# A nanobody against a helical surface of a DUF7674 protein

A surface that mixes charged and hydrocarbon side chains poses a twofold problem. Covering the hydrocarbon releases water favorably, but covering a charge strips away water that the binder must replace with suitable partners. Here the target was a DUF7674 domain-containing protein from Brevibacillus, the site was mostly helical, and the binder was a nanobody.

Target sequence: MNYDNVTTRLLTVVPQIRPHYEKEMEWLEEELPHVLFGIMVVPFIIKNLEENKPLDVMFNFIEEMSLSSDERIQELVVVSIIESLIVEREIIHHAKSSMGKRTRELCDDIEREFGY

Starting nanobody: EVQLVESGGGLVQAGDSLRLSCTASGRTSSIFYTAWFRQAPGKEREFVSVISTYSGFTDYADSVRGRFSISADSAKNTVYLQMNSLKPEDTAVYYCAVWRWSGGSDIYDPEDYDHWGQGTQVTVSS

Here is the predicted structure of the unmutated complex.
């Protein structure tokens, strides 16, 4: 997994998100992972948490991103996923319970930086 | 229920290669990760390598990186560990383990894996 293929890998692993991807690509004109993950992945997580639907596959994928040696993928996790999730105070506790260890460490660090 | 059977262990000389196999049977559709752990006499079980057959993610302990290679044949429900350039320090019982769709948060921690094989002995003589 690297920054150039991370979106393609997400669509393969979580095919349920493809209709949203296709809708956003109609206006974006180019693939922008930092934007796409923020507008596709975070709303998907929030909706499934609210509906008490399983998120194992999504959070396993996010953990693999958090373990990546590609610094741009680690930035993507922090900026587009974690920073958007931590402001959702109603669901953050539930979201953290679904995170892998590395993702949770990043989340705890970023919450501290933001004053939570 | 999931059953795991390791094979391919043996006695070899330093510098030799071995390939371990871990074959899964039963309810295998819920497996996210398959990992190899090893335990030397008098030591704790330690992480060796992991593969996700779902995403293709792989990782290795630093002590084996570049020498060991993990792969999968999903048609056979089998994960392989190719061990090259073996050293006496690699002598251990090698276990495969799986992480299913629930539980666990640390893919490197043996405590988080919920099904284990019986192990296969690898002995590397100097």
């Amino acid at each position: 997994m690297n920054y150039d293929n991370v979106t393609t890998r997400l669509l393969t692993v979580v095919p349920q998100i493809r209709p949203h991807y296709e809708k956003e690509m109609e206006w974006l004109e180019e693939e922008l992972p930092h934007v796409l993950f923020g507008i596709m992945v975070v709303p998907f997580i929030i909706k499934n948490l609210e509906e008490n639907k399983p998120l194992d596959v999504m959070f396993n994928f996010i953990e693999e991103m958090s373990l990546s040696s590609d610094e741009r993928i680690q930035e993507l996790v922090v900026v587009s996923i974690i920073e958007s999730l931590i402001v959702e105070r109603e669901i953050i506790h539930h979201a953290k319970s679904s995170m892998g260890k590395r993702t949770r460490e990043l989340c705890d660090d970023i919450e501290r930086e933001f004053g939570y | 229920e999931v059953q795991l059977v390791e094979s391919g262990g043996g006695l070899v000389q330093a510098g030799d290669s071995l390939r371990l196999s871990c074959t899964a049977s039963g309810r295998t559709s819920s497996i996210f990760y398959t990992a190899w752990f090893r335990q030397a006499p008098g030591k704790e079980r330690e992480f060796v390598s992991v593969i996700s057959t779902y995403s293709g993610f792989t990782d290795y302990a630093d002590s084996v990186r570049g020498r060991f290679s993990i792969s999968a044949d999903s048609a056979k429900n089998t994960v392989y560990l190719q061990m090259n350039s073996l050293k006496p320090e690699d002598t251990a019982v090698y276990y495969c383990a799986v992480w299913r769709w629930s539980g666990g948060s640390d893919i490197y921690d043996p405590e988080d894996y919920d099904h284990w094989g019986q192990g296969t002995q690898v002995t590397v003589s100097s």

All structures and outcomes were computed, so each verdict on binding is a prediction from a modeled interface. Numbering runs sequentially along each chain, not by an antibody scheme. Each trial altered the parent, meaning the best design up to that point.

## Trial 1: D106→R

The D106→R variant looked like a far worse binder than the parent in the model. D106, in the binder's CDR3 loop, had lain against target K101 and formed a salt bridge with it. Arginine probably turned attraction into repulsion, and no reliable pose emerged.

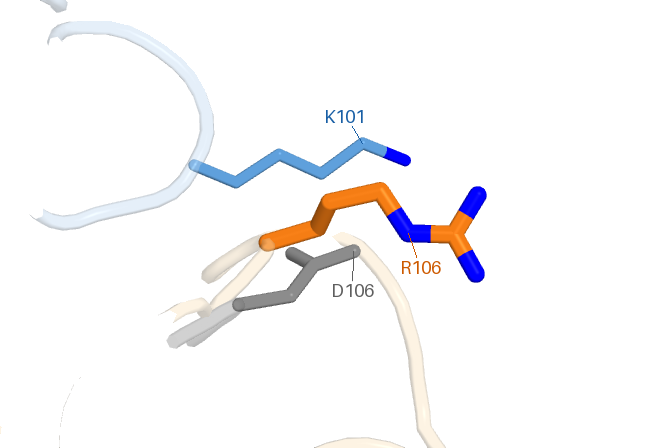
D106→R beside target K101, with the old side chain gray, the new one orange and target residues blue. The close-ups each come from a single predicted structure, whose polar contacts are dashed; the text counts only contacts that most of the models share.

## Trial 2: F32→D

Carrying F32→D, the binder formed a much weaker predicted interaction than the parent. The CDR1 phenylalanine had rested on target D56 and V57, whereas the variant could not be placed with confidence. A carboxylate so near D56 was plausibly repelled.

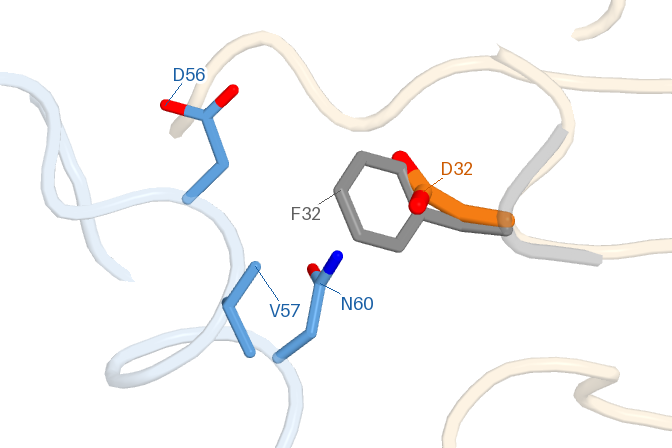
F32→D laid onto the parent's pose, near target D56, V57 and N60.

## Trial 3: S105→Y

The predicted effect of S105→Y on affinity was detrimental. In CDR3, S105 had made a backbone-to-backbone hydrogen bond with target K101. The variant's pose was uncertain, but a bulky ring may have been hard to fit where the chains ran so close.

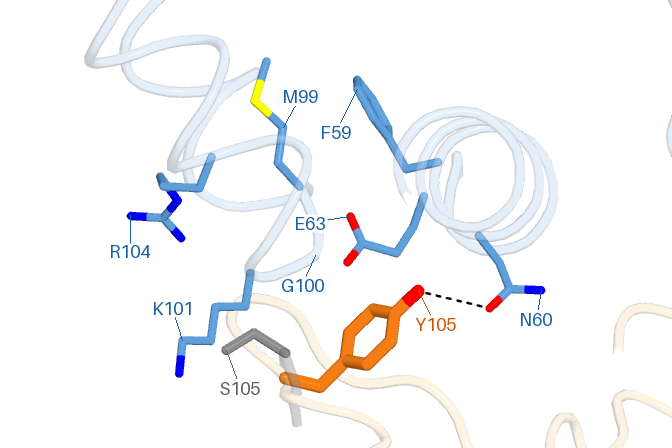
S105→Y among target residues including M99, G100, K101 and R104.

## Trial 4: Y33→F and Y108→L

Against the parent, Y33→F with Y108→L was predicted to leave a far poorer binder. Y33 in CDR1 had touched and hydrogen-bonded to target E64, while Y108 in CDR3 had covered target L67. No dependable pose remained, and either the missing hydroxyl at 33 or the missing ring at 108 could have been responsible.

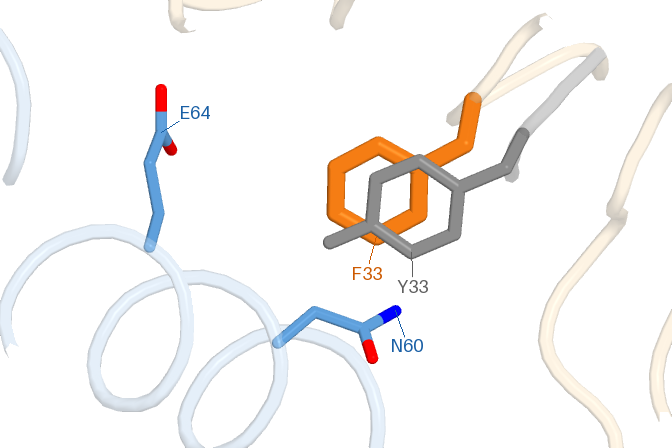
Y33→F beside target N60 and E64.

## Trial 5: S105→D

Taken on its own, S105→D appeared to disfavor predicted binding strongly. The complex again became uncertain, despite the positive target K101 nearby. With both aspartate and tyrosine faring badly, this close backbone approach seemed to suit a small, neutral residue.

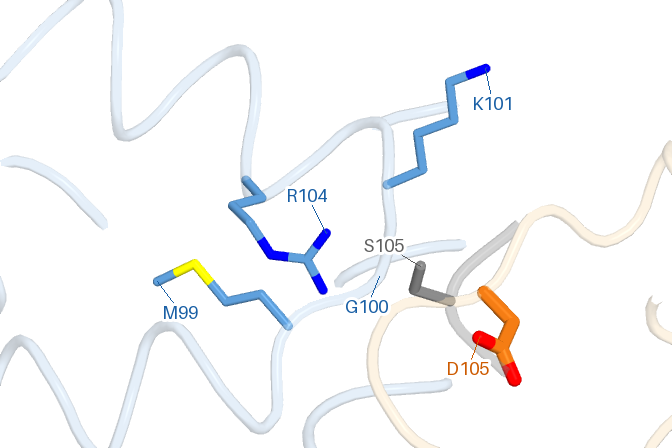
S105→D near target M99, G100, K101 and R104.

## Trial 6: Y54→I

The Y54→I variant was modeled as a better binder than the parent. Tyrosine and isoleucine at this CDR2 position both only grazed target V13, so the contacts did not explain the gain. The change was carried forward.

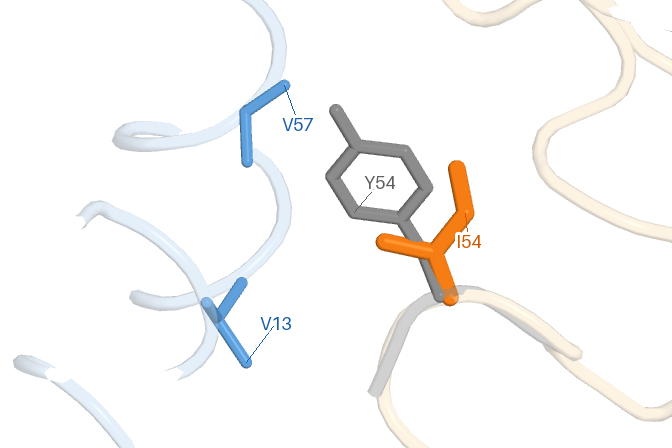
Y54→I near target V13 and V57.

## Trial 7: T53→L and G103→P

Carrying T53→L and G103→P, the binder formed a stronger predicted interaction than the parent, and both changes were kept. Position 53 in CDR2 made no lasting target contact before or after. In CDR3, G103 had brushed target D56 and S97 through M99, whereas proline settled against S98.

Binder R100 gained a salt bridge to target D56, while binder F32 left target V57 and binder S105 lost its backbone bond to target K101. Proline may have stiffened the loop usefully, though its share of the gain was not isolated.

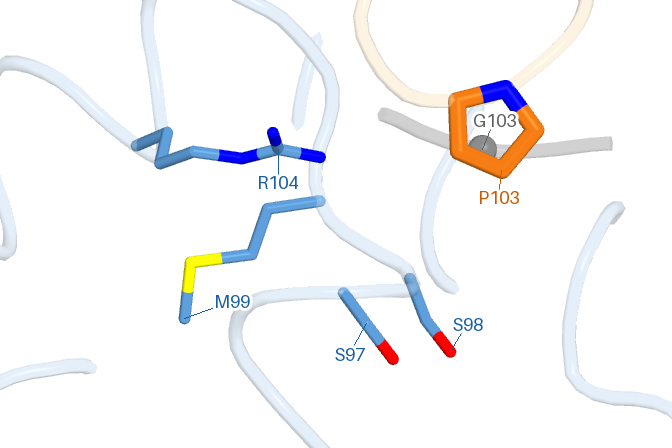
G103→P beside target S97, S98, M99 and R104.

## Trial 8: Y33→G and S55→T

The expected effect of Y33→G with S55→T on affinity was detrimental. Y33 had by now been hydrogen-bonding to both target N60 and E64, and glycine held neither. In CDR2, threonine kept the serine's backbone bond to target R9 and its hydrogen bond to E64, and added packing on F61 and E64.

Binder F32 regained target V57, but binder R100 lost its bridge to D56. Removal of the tyrosine seemed the likelier cause of the decline.

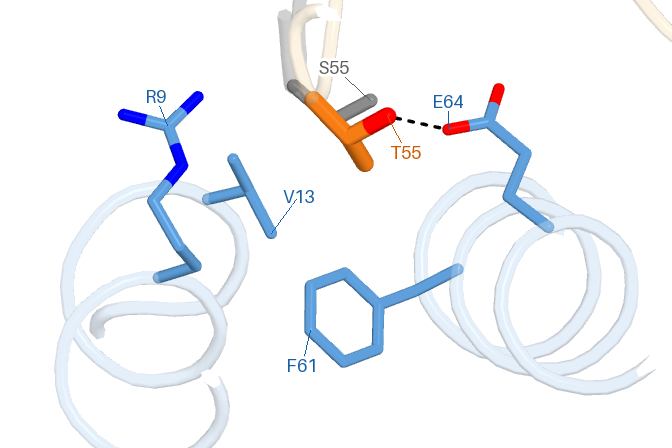
S55→T among target R9, V13, F61 and E64.

## Trial 9: S55→R and P103→A

Against the parent, S55→R with P103→A was predicted to give a much poorer binder, with no trustworthy pose. Arginine may have been too long for the serine's place between target R9 and E64. Alanine also removed the ring that had met target S98.

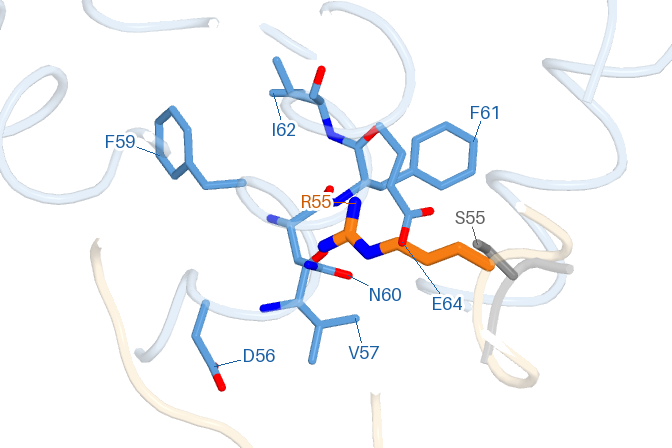
S55→R laid onto the parent's pose, near target residues including N60, F61 and E64.

## Trial 10: G104→S

By itself, G104→S appeared to disfavor binding in the model. This CDR3 glycine had shared a backbone hydrogen bond with target M99, and serine bonded to target R104 instead. The exchange was perhaps unprofitable because glycine allowed a loop shape that serine adopted less readily.

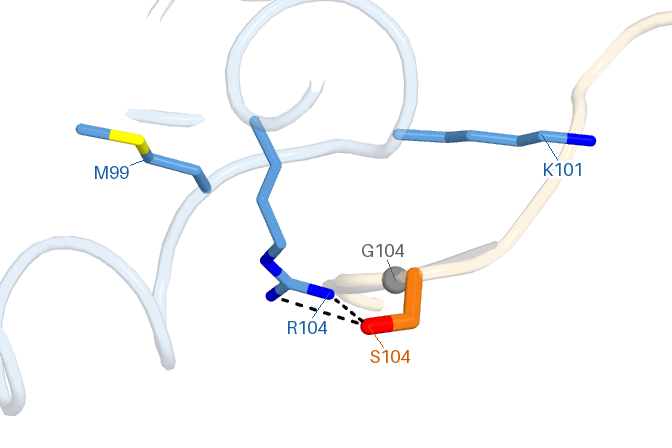
G104→S near target M99, K101 and R104.

## Trial 11: S55→F and R100→N

The variant with S55→F and R100→N was modeled as a far worse binder than the parent, and its placement was unresolved. Phenylalanine could not supply the serine's side-chain hydrogen bond to target E64, nor asparagine the arginine's salt bridge to target D56. The two effects could not be separated.

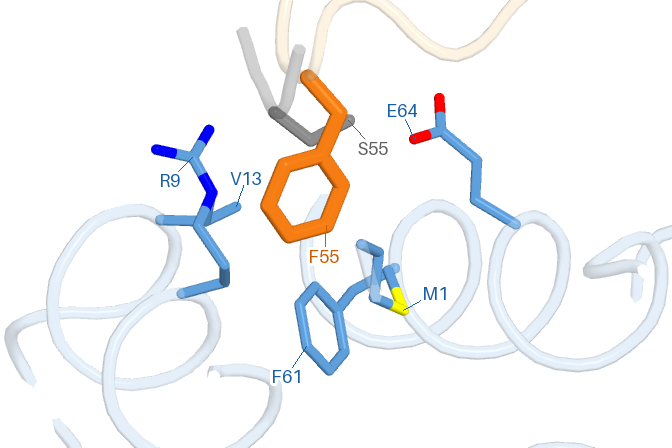
S55→F near target residues including R9, V13, F61 and E64.

## Trial 12: F32→T and W99→L

Carrying F32→T and W99→L, the binder formed a much stronger predicted interaction and became the new parent. F32 had been resting on target N60, which threonine only skimmed. Position 99 in the binder's CDR3 had no steady target contact with either side chain. Binder R100 lost its bridge to target D56, and binder W101 left target D56 and M99.

These losses did not explain the gain, although removing two large rings may have let the loops settle better. Position 32 evidently did not need an aromatic here, which fitted charge as the trouble in trial 2.

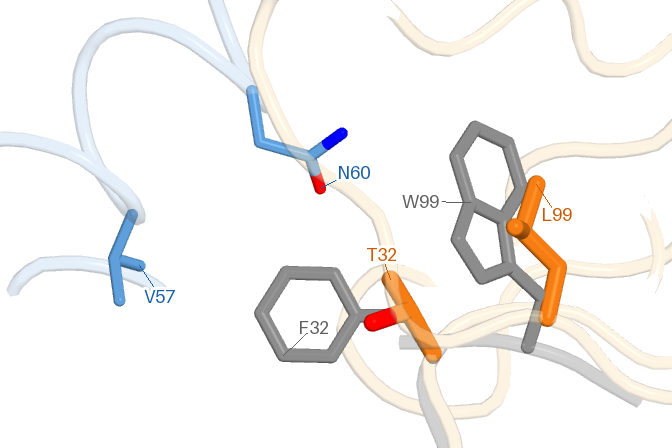
F32→T and W99→L, with target V57 and N60.

## Trial 13: Y33→F

The predicted effect of Y33→F on affinity, this time alone, was severely detrimental. Phenylalanine still lay against target N60 and E64 but lost both hydrogen bonds. This isolated the value of the hydroxyl: the bare ring probably covered polar groups without replacing their water.

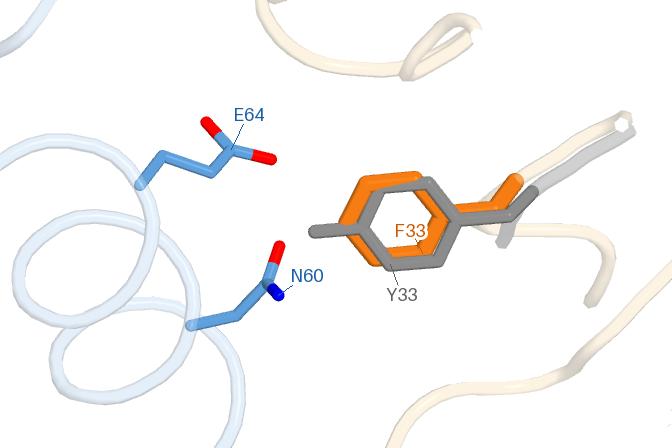
Y33→F against target N60 and E64.

## Trial 14: S52→D

Against the parent, S52→D was predicted to leave a far poorer binder. This CDR2 serine had only lightly touched target E64. Aspartate yielded no credible pose, probably because it brought two negative charges together.

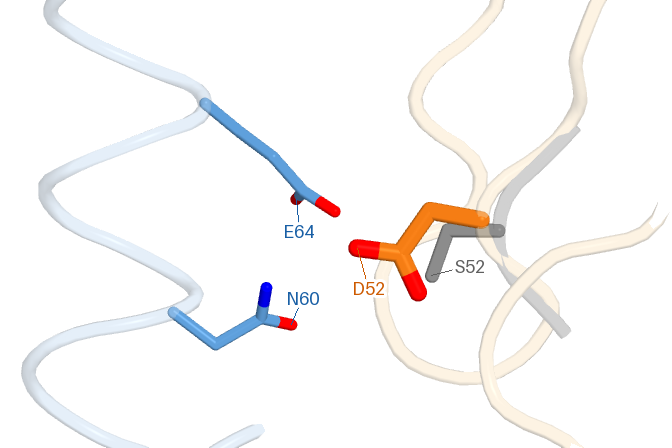
S52→D laid onto the parent's pose, near target N60 and E64.

## Trial 15: S55→Y and Y108→P

Taken together, S55→Y and Y108→P appeared to disfavor predicted binding heavily. The nanobody took a different pose, in which Y55 met target W27 and L28 in place of R9 and E64. Proline kept no steady contact, whereas Y108 had covered target L67. The new packing apparently could not compensate for disturbing two anchors.

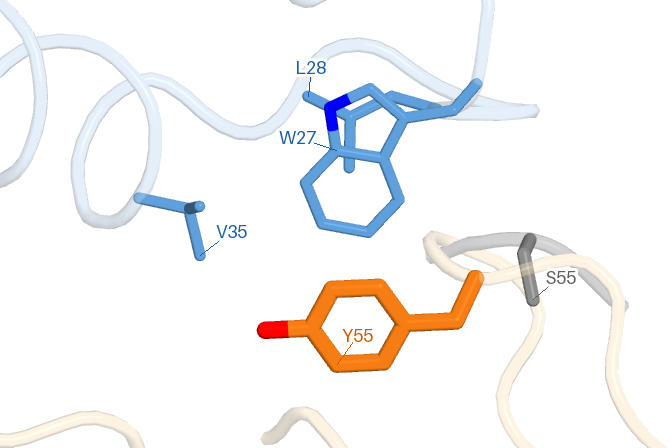
S55→Y near target W27, L28 and V35, with the parent laid onto the new pose.

## Trial 16: S55→G and P103→L

The variant with S55→G and P103→L looked like a much worse binder in the model and had no well-defined pose. Glycine lacked a hydroxyl for target E64, so bulk was unlikely to be the only concern at 55. However, leucine also replaced the proline on target S98, leaving the cause open.

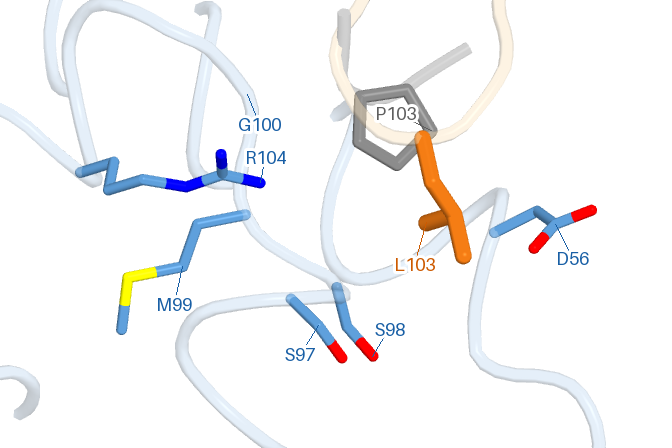
P103→L near target residues including D56, S97, S98 and M99.

## Trial 17: F57→N and P103→K

Carrying F57→N and P103→K, the binder formed a far weaker predicted interaction than the parent, and its pose was in doubt. F57 in CDR2 had spanned target E64 and L67, a role ill suited to a small amide. Lysine put a flexible, charged chain where proline had met target S98. Either change could have contributed.

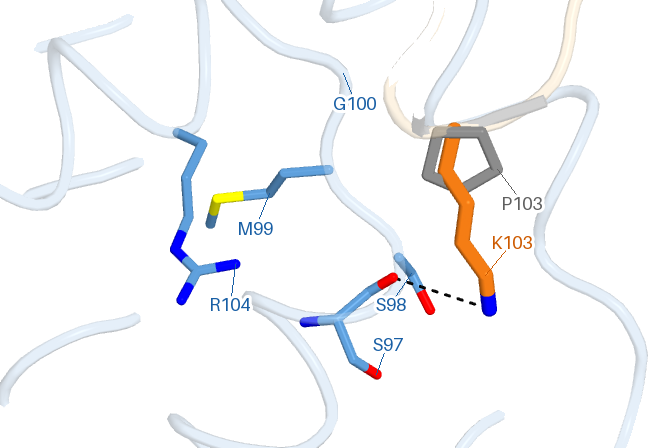
P103→K near target S97, S98, M99, G100 and R104.

## The final design and what the target favored

The best design came from trial 12 and carried F32→T, T53→L, Y54→I, W99→L and G103→P. It was predicted to bind far better than the starting nanobody, with a confidently modeled interface.

Final nanobody: EVQLVESGGGLVQAGDSLRLSCTASGRTSSITYTAWFRQAPGKEREFVSVISLISGFTDYADSVRGRFSISADSAKNTVYLQMNSLKPEDTAVYYCAVLRWSPGSDIYDPEDYDHWGQGTQVTVSS

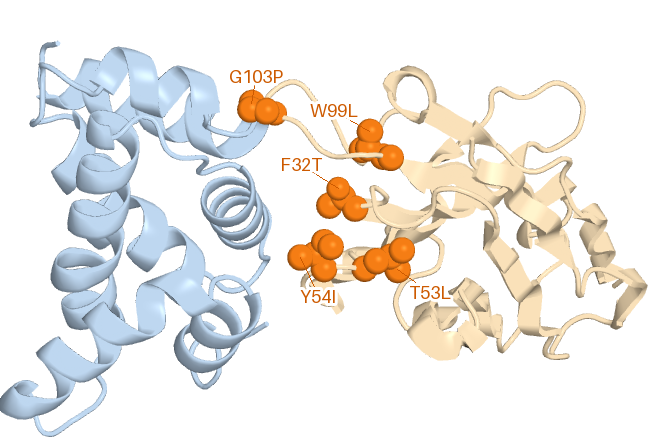
The final complex, with the target pale blue, the binder pale orange and the side chains that differ from the start as orange spheres.

The predictions favored hydroxyl partners for target E64. Binder Y33, which also bonded to N60, was the clearest case. Binder S55 bonded to E64 and, through its backbone, to R9, although its replacements were only tried alongside other changes. At 106, an acidic binder residue suited target K101.

Nonpolar side chains completed the interface. Binder F57, I107 and Y108 gathered on target L67, and binder W101 lay across target F59, N60, E63 and G100, though none was varied alone. In CDR3, the predictions favored glycine at 104 and serine at 105, and the best design kept proline at 103 against target S98.

The predictions argued against acids at binder positions 32, 52 and 105, a positive charge at 106, bulk at 105 and loss of the hydroxyl at 33. Extra contacts were not in themselves an advantage: the largest predicted gain came with smaller side chains at 32 and 99, while the hydrogen bonds to E64 stayed intact.